Designing a minibinder against a DUF5615 domain-containing protein

The target is a DUF5615 domain-containing protein from a Pseudonocardiales bacterium, and the sequence used may represent a single domain. The site in question spans helices, strands and loops, mixing nonpolar and charged side chains. All structures and outcomes here come from computation, not experiment.

Target sequence: MKFLLDSNLASCCAVAREAGIEAAHVRDHDLQHATDFMILEFAQQHAFVLVSEDTYFGELLARQCTVAPSLVLLRTYEPMTPDEQAAVLLANLPRLHDDLDQGAIVVIERSRLRVRRLPVLPPIPEQREQ

Starting binder, 86 residues: DDYEAPVLSHSSLRRALRRRGVSSAAIVAAMRAVVREVVRRGRPLSAEEFAEIRARIVAERLGFSVELLDPAADRAGRRRWRFVAQ

Predicted structure:
Amino acid sequence: MKFLLDSNLASCCAVAREAGIEAAHVRDHDLQHATDFMILEFAQQHAFVLVSEDTYFGELLARQCTVAPSLVLLRTYEPMTPDEQAAVLLANLPRLHDDLDQGAIVVIERSRLRVRRLPVLPPIPEQREQ
Amino acid sequence: DDYEAPVLSHSSLRRALRRRGVSSAAIVAAMRAVVREVVRRGRPLSAEEFAEIRARIVAERLGFSVELLDPAADRAGRRRWRFVAQ
Repeated sequence: MKFLLDSNLASCCAVAREAGIEAAHVRDHDLQHATDFMILEFAQQHAFVLVSEDTYFGELLARQCTVAPSLVLLRTYEPMTPDEQAAVLLANLPRLHDDLDQGAIVVIERSRLRVRRLPVLPPIPEQREQ
Repeated sequence: DDYEAPVLSHSSLRRALRRRGVSSAAIVAAMRAVVREVVRRGRPLSAEEFAEIRARIVAERLGFSVELLDPAADRAGRRRWRFVAQ
């Protein structure tokens, strides 16, 4: 399982890689100027789990009703150093392996995490198109 | 199916170490060592296992004997660490 870390997480990515996680930063793939849609598409095509602080990725996944990529959103609402961010991810990711492998959005908050399976289904798509 | 679970976190220990005057560099090194040990185990951790790893790394690298007073409370970010001098 490999992770793609969004532009604000470069130092966190470095710490995670030092710890032996298969992690890359969007800059490693020349995505530093890419749109959020392009980043999602790249992650899906290359079987990355996307890690970000930007909730807009969750909105895009829901809008597209796709089953991949899995997304981990860091929403702890407290200042964290890159080492602390990496530590939170690494302490919690092993128990989330099956969820992230099957397709999920995981929101990590200060004291709890929430797992939502992909695809994020809208109510009755035909009626929604009106 | 959708669900919620508690988060395993380092925040309470880091704050306690800073209050004890541990340098930022030493805290960073200890946190990285904890991260490496968690990855090495390659499986889910209980709150007790996570507390044990942190206590061991802190003792090895920083010379403090520490004890998490309520492992369940650490998930909520409320309980504190007891320090024993070495």

The starting design has no reliably predicted placement on the target. Every change is made in the binder, and each candidate is built from the best design so far and compared with it.

1. For the candidate with Leu8 to Tyr and Arg36 to Tyr, predicted binding persists about unchanged. Tyr8, in a loop, lies against target Ala91 and Arg95 and hydrogen-bonds to Arg95 and, through backbone, Asn92. Tyr36, in the second helix, rests on target Ala19. These contacts bring no clear advantage, and neither change is kept.

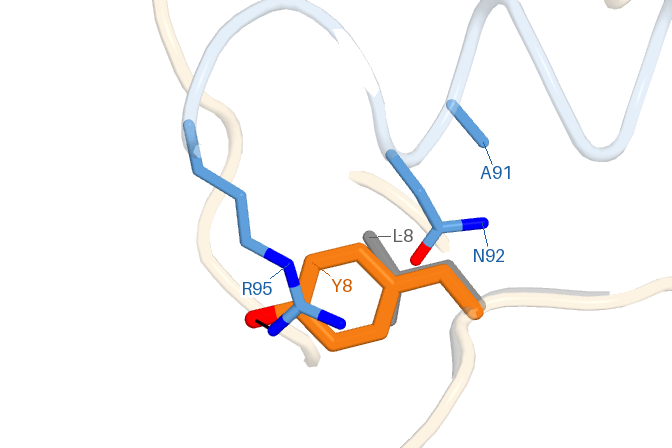
Leu8 to Tyr near target Ala91, Asn92 and Arg95, with the old side chain gray, the new one orange and target residues blue. Dashes in these pictures mark polar contacts in a single prediction; the discussion ignores those that don't recur across predictions.

2. When Glu4 to Arg, Val7 to Pro and Val35 to Phe are introduced, predicted binding declines. The changes fall in the first strand, the following loop and the second helix. Neither design settles convincingly on the target, so contacts offer no explanation. The starting design stays.

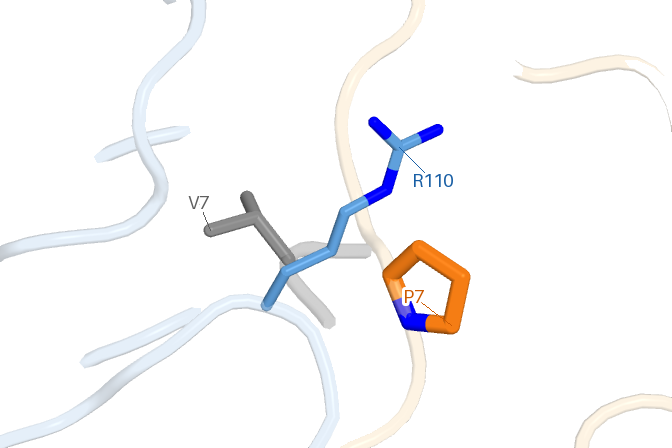
Val7 to Pro near target Arg110, with the old binder laid onto the new pose.

3. With Asp2 to Trp, Val7 to Leu and Arg32 to Met, predicted binding strength is higher. A defined interface appears. Trp2, in the opening loop, covers target Ile105, Val107, Arg114, Val115 and Arg116. Leu7 nestles among target Val88, Ile108, Ser111, Arg112 and Leu113, pairing its backbone with Ser111, while Met32 meets target Val15. Burial of nonpolar surface plausibly explains the gain, though the credit cannot be divided. All three are kept.

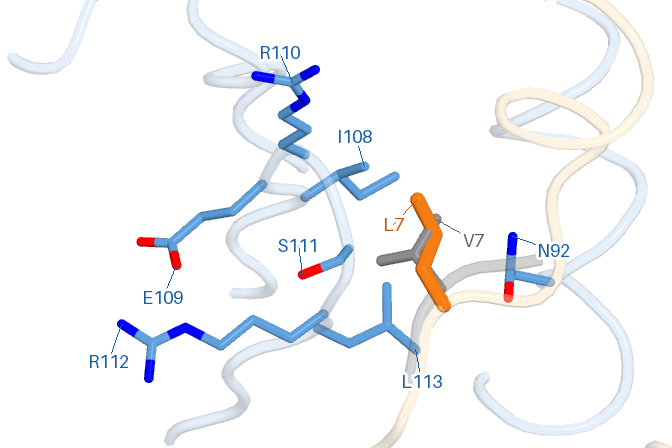
Val7 to Leu near target Ile108, Ser111, Arg112 and Leu113.

4. Changes: Trp2 to Glu, Leu7 to Pro and Leu8 to Pro. Predicted hold on the target: much looser. The binder no longer docks reliably. Glutamate lacks tryptophan's broad ring, and proline cannot donate a backbone hydrogen bond, which may disrupt the links from Leu7 to target Ser111 and Leu8 to target Asn92. The changes are dropped.

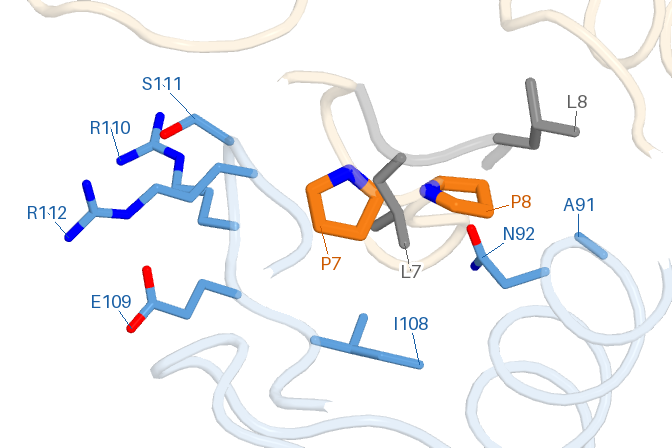
Leu7 to Pro and Leu8 to Pro near target Asn92, Ile108 and Ser111.

5. For the candidate with Asp1 to Phe and Glu4 to Trp, predicted binding deteriorates sharply. Asp1 and Glu4 had formed salt bridges with target Arg116 and Arg112, respectively. Aromatic rings cannot replace that charge pairing, which may be why the placement becomes uncertain. Both acids stay.

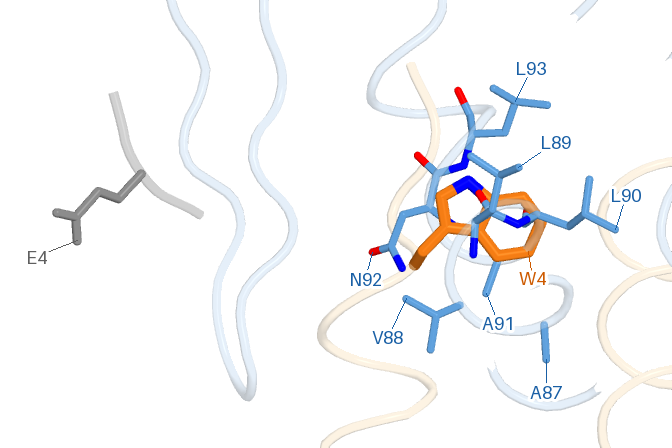
Glu4 to Trp, overlaid on the earlier pose, with target Ala87 through Leu93.

6. When Leu7 to Arg, Met32 to Gln and Arg36 to His are introduced, predicted binding falls steeply. No dependable pose remains. Arg7 would bring positive charge to a largely nonpolar patch beside target Arg112, and Gln32 is a more polar partner for target Val15. Arg36 had only grazed target Ala19. None is kept.

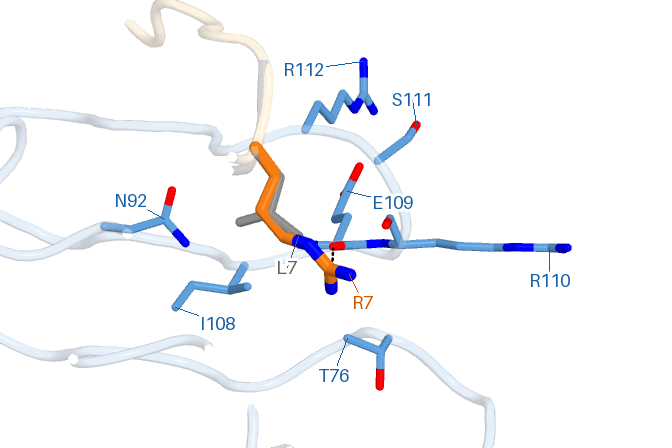
Leu7 to Arg near target Ile108, Ser111 and Arg112.

7. With Trp2 to Glu and Tyr3 to Leu, predicted binding strength is far lower. The model cannot place this binder with confidence. Besides the loss of tryptophan's packing, Leu3 cannot reproduce the hydrogen bond from Tyr3, in the first strand, to target Asp99. Either loss could matter, and both changes are discarded.

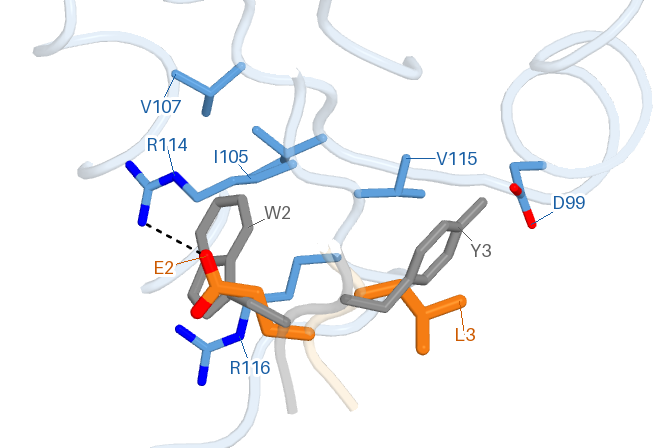
Trp2 to Glu and Tyr3 to Leu near target Asp99, Ile105, Val107 and Val115.

8. Changes: Pro6 to Met and Leu7 to Phe. Predicted hold on the target: much looser. The pose becomes unreliable. Pro6 had made a backbone hydrogen bond to target Arg95, and its ring may steady the end of the strand. Phenylalanine, though nonpolar, may fit leucine's space poorly. Neither is retained.

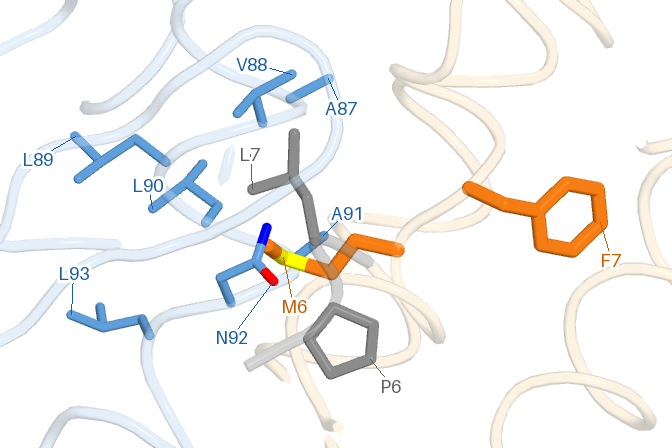
Pro6 to Met and Leu7 to Phe, overlaid on the earlier pose, with target Ala87 through Leu93.

9. For the candidate with Pro6 to Lys and Pro44 to Arg, predicted binding deteriorates. Pro44, in the loop after the second helix, had rested on target Pro94. Both replacements add flexibility and positive charge near target Arg95, possibly explaining why no clear pose emerges. The prolines stay.

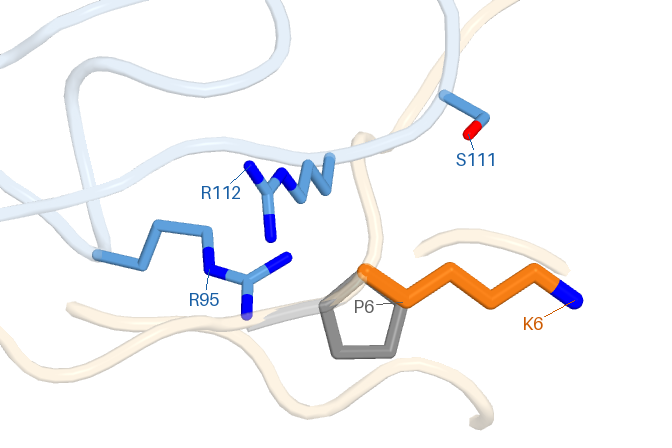
Pro6 to Lys near target Arg95, Ser111 and Arg112.

10. When Trp2 to Leu, Glu4 to Tyr and Leu7 to Phe are introduced, predicted binding declines greatly. Docking is again uncertain. Position 2 shrinks, position 7 grows and position 4 loses its charge partnership with target Arg112, suggesting that nonpolar character alone is insufficient. The candidate is set aside.

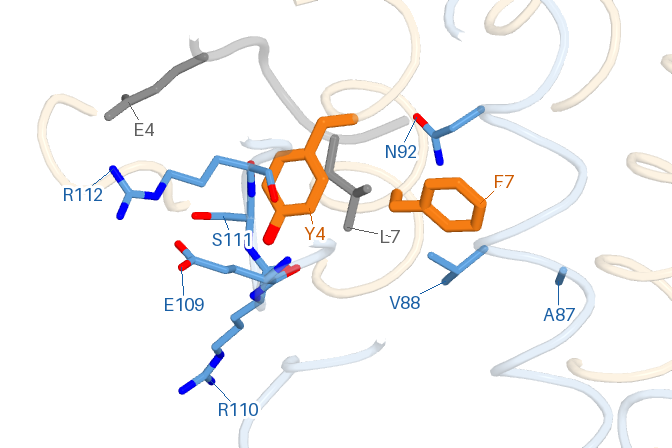
Glu4 to Tyr and Leu7 to Phe, overlaid on the earlier pose, with target Val88, Ser111 and Arg112.

11. With Leu7 to Met, Leu8 to Asn and Val28 to Ala, predicted binding strength is lower. No firm placement survives. Methionine lacks leucine's branching, asparagine offers less nonpolar surface to target Asn92 and Arg95, and alanine shortens a helical side chain that met target Asp83. Poorer packing is a reasonable inference, and none is kept.

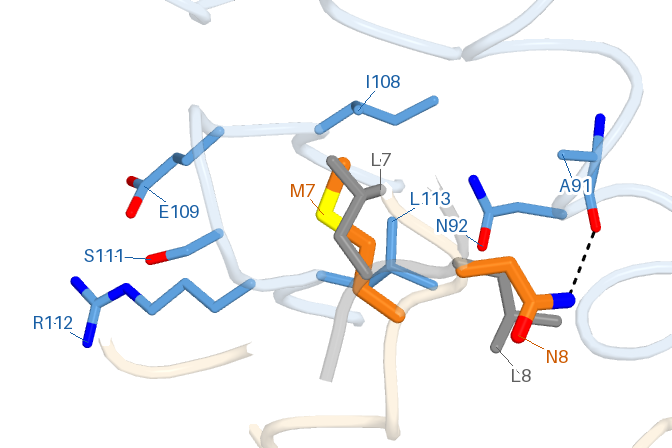
Leu7 to Met and Leu8 to Asn near target Asn92, Ile108 and Leu113.

12. Changes: Ala5 to Ile and Arg43 to Gln. Predicted hold on the target: tighter. Ile5 preserves alanine's backbone pairing with target Leu113 and adds side-chain packing against Leu113 and Arg95. Its branched shape also suits a strand. Gln43, in a loop, only brushes target Pro94, as arginine did, but removes a positive charge near target Arg95. Either may help, and both are carried forward.

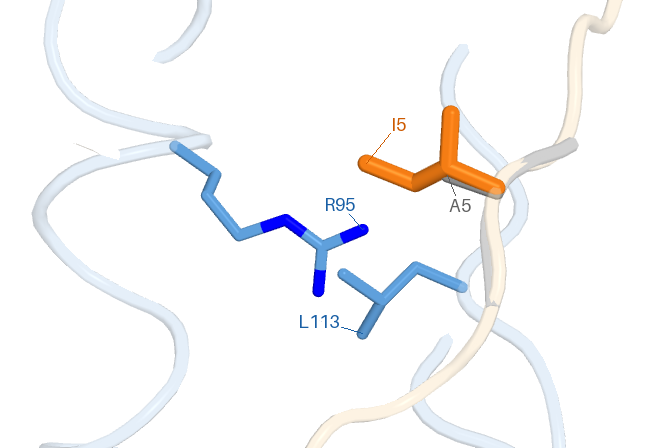
Ala5 to Ile near target Arg95 and Leu113.

13. For the candidate with Pro6 to Tyr and Arg14 to Glu, predicted binding deteriorates markedly. Arg14, in the first helix, had formed a salt bridge with target Glu84, which glutamate would repel. That reversal, the loss of proline's rigidity, or both may account for the unsettled pose. The changes are dropped.

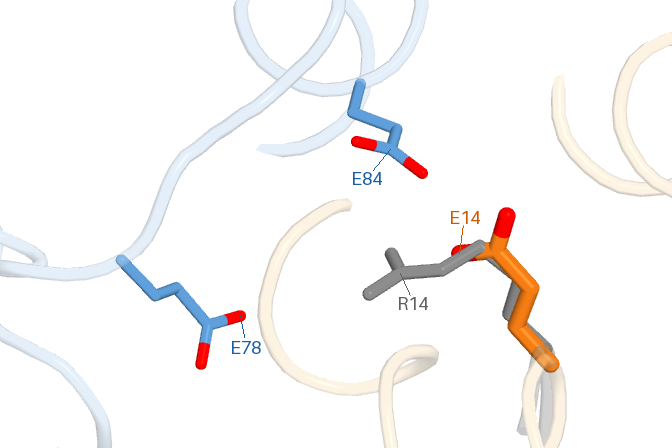
Arg14 to Glu, overlaid on the earlier pose, with target Glu78 and Glu84.

14. When Arg36 to His and Pro44 to Ser are introduced, predicted binding drops sharply. The binder loses its defined placement, although Arg36 had only skimmed target Glu18 and Ala19, and Pro44 had lain against target Arg95. These modest contacts hardly explain so large an effect, though serine might loosen the loop. Neither change stays.

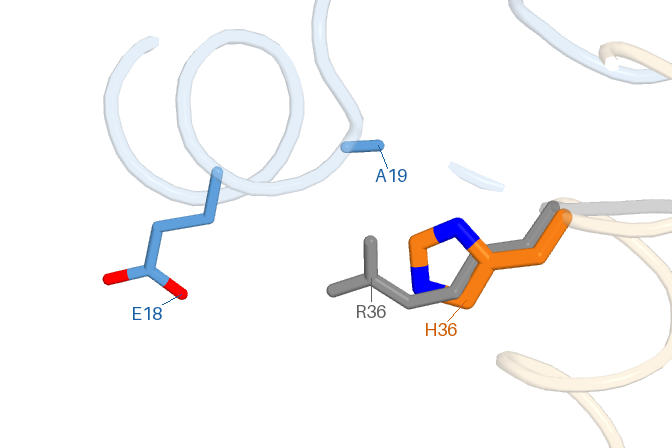
Arg36 to His, overlaid on the earlier pose, with target Glu18 and Ala19.

15. With Trp2 to Gln, Leu8 to Glu and Gln43 to Val, predicted binding strength is far lower. No trustworthy pose results. Polar side chains replace those that covered the target's strands around Val107 and lay along its Arg95, probably sacrificing packing. Gln43 had made little contact. All three are discarded.

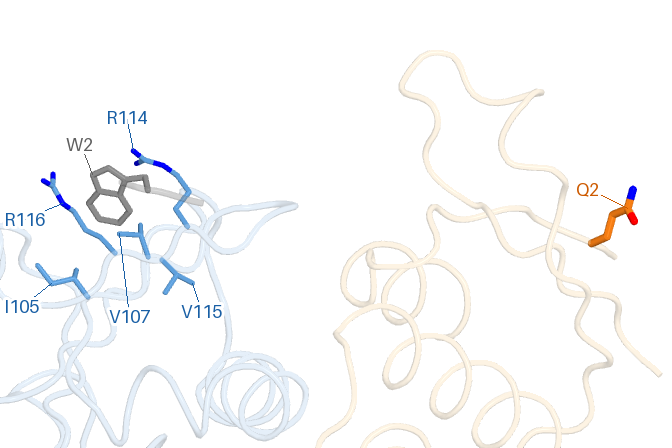
Trp2 to Gln, overlaid on the earlier pose, with target Ile105, Val107 and Arg114 through Arg116.

16. Changes: Tyr3 to Arg and Arg75 to Gln. Predicted hold on the target: tighter. Arg3 turns the hydrogen bond with target Asp99 into a salt bridge, while retaining packing and backbone pairing with target Val115. Position 75, in the fourth helix, just reaches target Ser111 before and after. The new charge pair is the likelier contributor, though it is not tested alone. Both are kept.

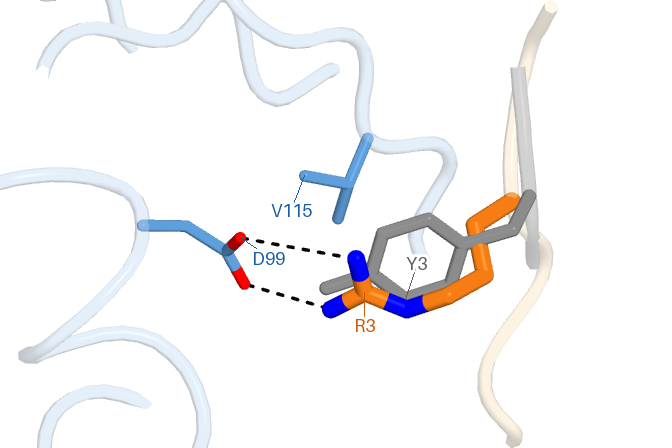
Tyr3 to Arg near target Asp99 and Val115.

17. For the candidate with His10 to Asn, Met31 to Phe and Phe50 to Tyr, predicted binding improves greatly. The contacts do not explain this. Asn10, in the first helix, touches target Ala87 less than histidine did. Phe31, in the second, gives up methionine's contacts with target Asp83 and Glu84, and Tyr50, in the third, rests on target Ala91 as before. The benefit might lie within the binder's own fold. All three are carried forward.

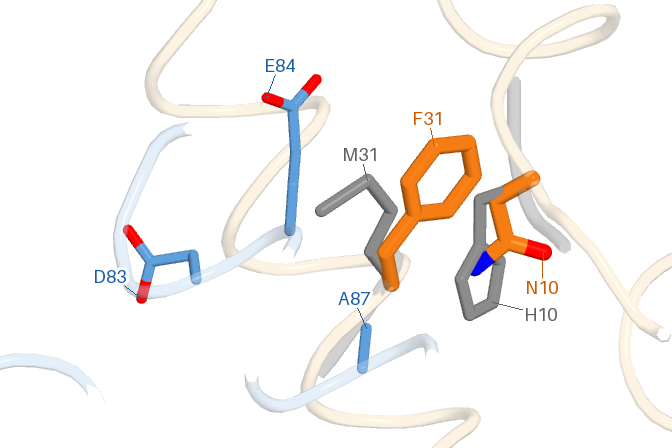
His10 to Asn and Met31 to Phe near target Asp83, Glu84 and Ala87.

18. When Glu4 to Asp, Leu45 to Asp and Phe64 to Tyr are introduced, predicted binding declines steeply. Asp4 keeps a salt bridge to target Arg112 and gains one to Arg114, but loses glutamate's packing on Arg112. Loop residue 45 loses its light touch on target Arg95, while position 64, in the second strand, has no lasting target contact either way. Gln43 settles onto target Pro94, but Leu7, Leu8 and Val38 lose packing on target Val88, Asn92 and Ala91, respectively. The added charge pairing apparently cannot compensate, and none is kept.

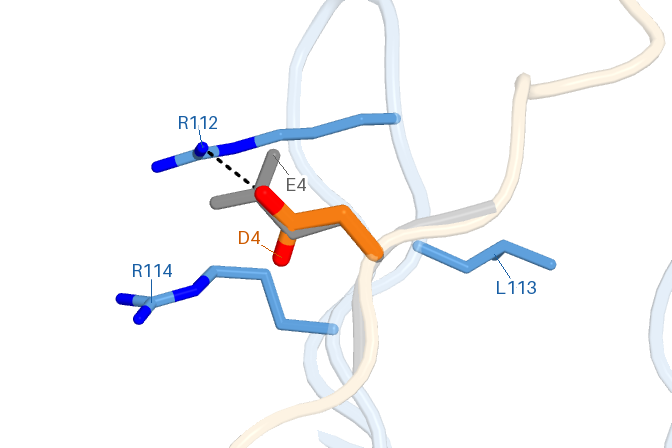
Glu4 to Asp near target Arg112, Leu113 and Arg114.

19. With Ala25 to Ser and Gln43 to Arg, predicted binding strength is lower. Position 25, in the second helix, makes no lasting target contact, and position 43 still only grazes target Pro94. Elsewhere, Leu7 loses contact with target Val88, and Val39 with target Leu90. A weakened helix or the restored positive charge might shift the fit. Neither change is retained.

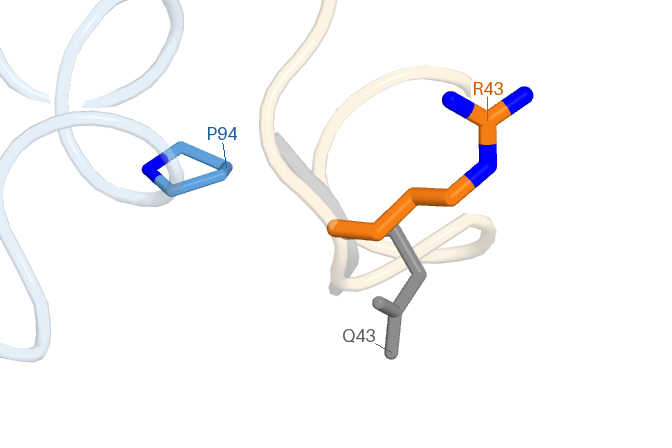
Gln43 to Arg near target Pro94.

The best design overall is candidate 17, which accumulates the changes of candidates 3, 12, 16 and 17. It is predicted to bind far better than the starting design, with a confidently modelled interface.

Final sequence: DWREIPLLSNSSLRRALRRRGVSSAAIVAAFMAVVREVVRRGQPLSAEEYAEIRARIVAERLGFSVELLDPAADQAGRRRWRFVAQ

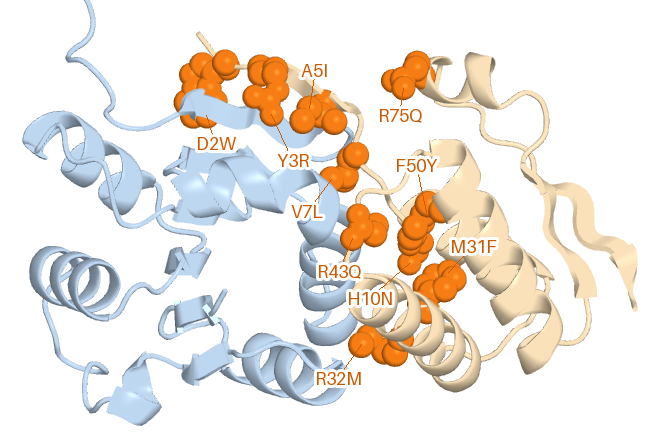
The final complex, with the target pale blue, the binder pale orange and side chains that differ from the start as orange spheres.

The predictions favor a binder that extends the target's sheet, with the backbones of positions 3, 5 and 7 pairing with target Val115, Leu113 and Ser111. Along this segment they favor a broad aromatic ring at 2, a positive side chain at 3 for target Asp99, glutamate at 4 for target Arg112, a branched nonpolar residue at 5, proline at 6, and leucines at 7 and 8.

Against the target's helices, the favored design pairs Arg14 with target Glu84 and otherwise relies mainly on nonpolar packing. Binder Met32 meets target Val15, Val35 meets Ala87 and Leu90, Val38 meets Ala91 and Pro94, Val39 meets Ile21 and Leu90, Pro44 meets Pro94 and Arg95, and Tyr50 meets Ala91. Asn10 and Phe31 are worth retaining despite their scant contact.

The predictions disfavor candidates that replace Trp2, Leu7, Pro6 or Pro44, remove or shorten the acid at 4, or reverse the charge at 14. Since every change is tested in company, these preferences are inferences about individual positions, and an added contact alone does not guarantee better predicted binding.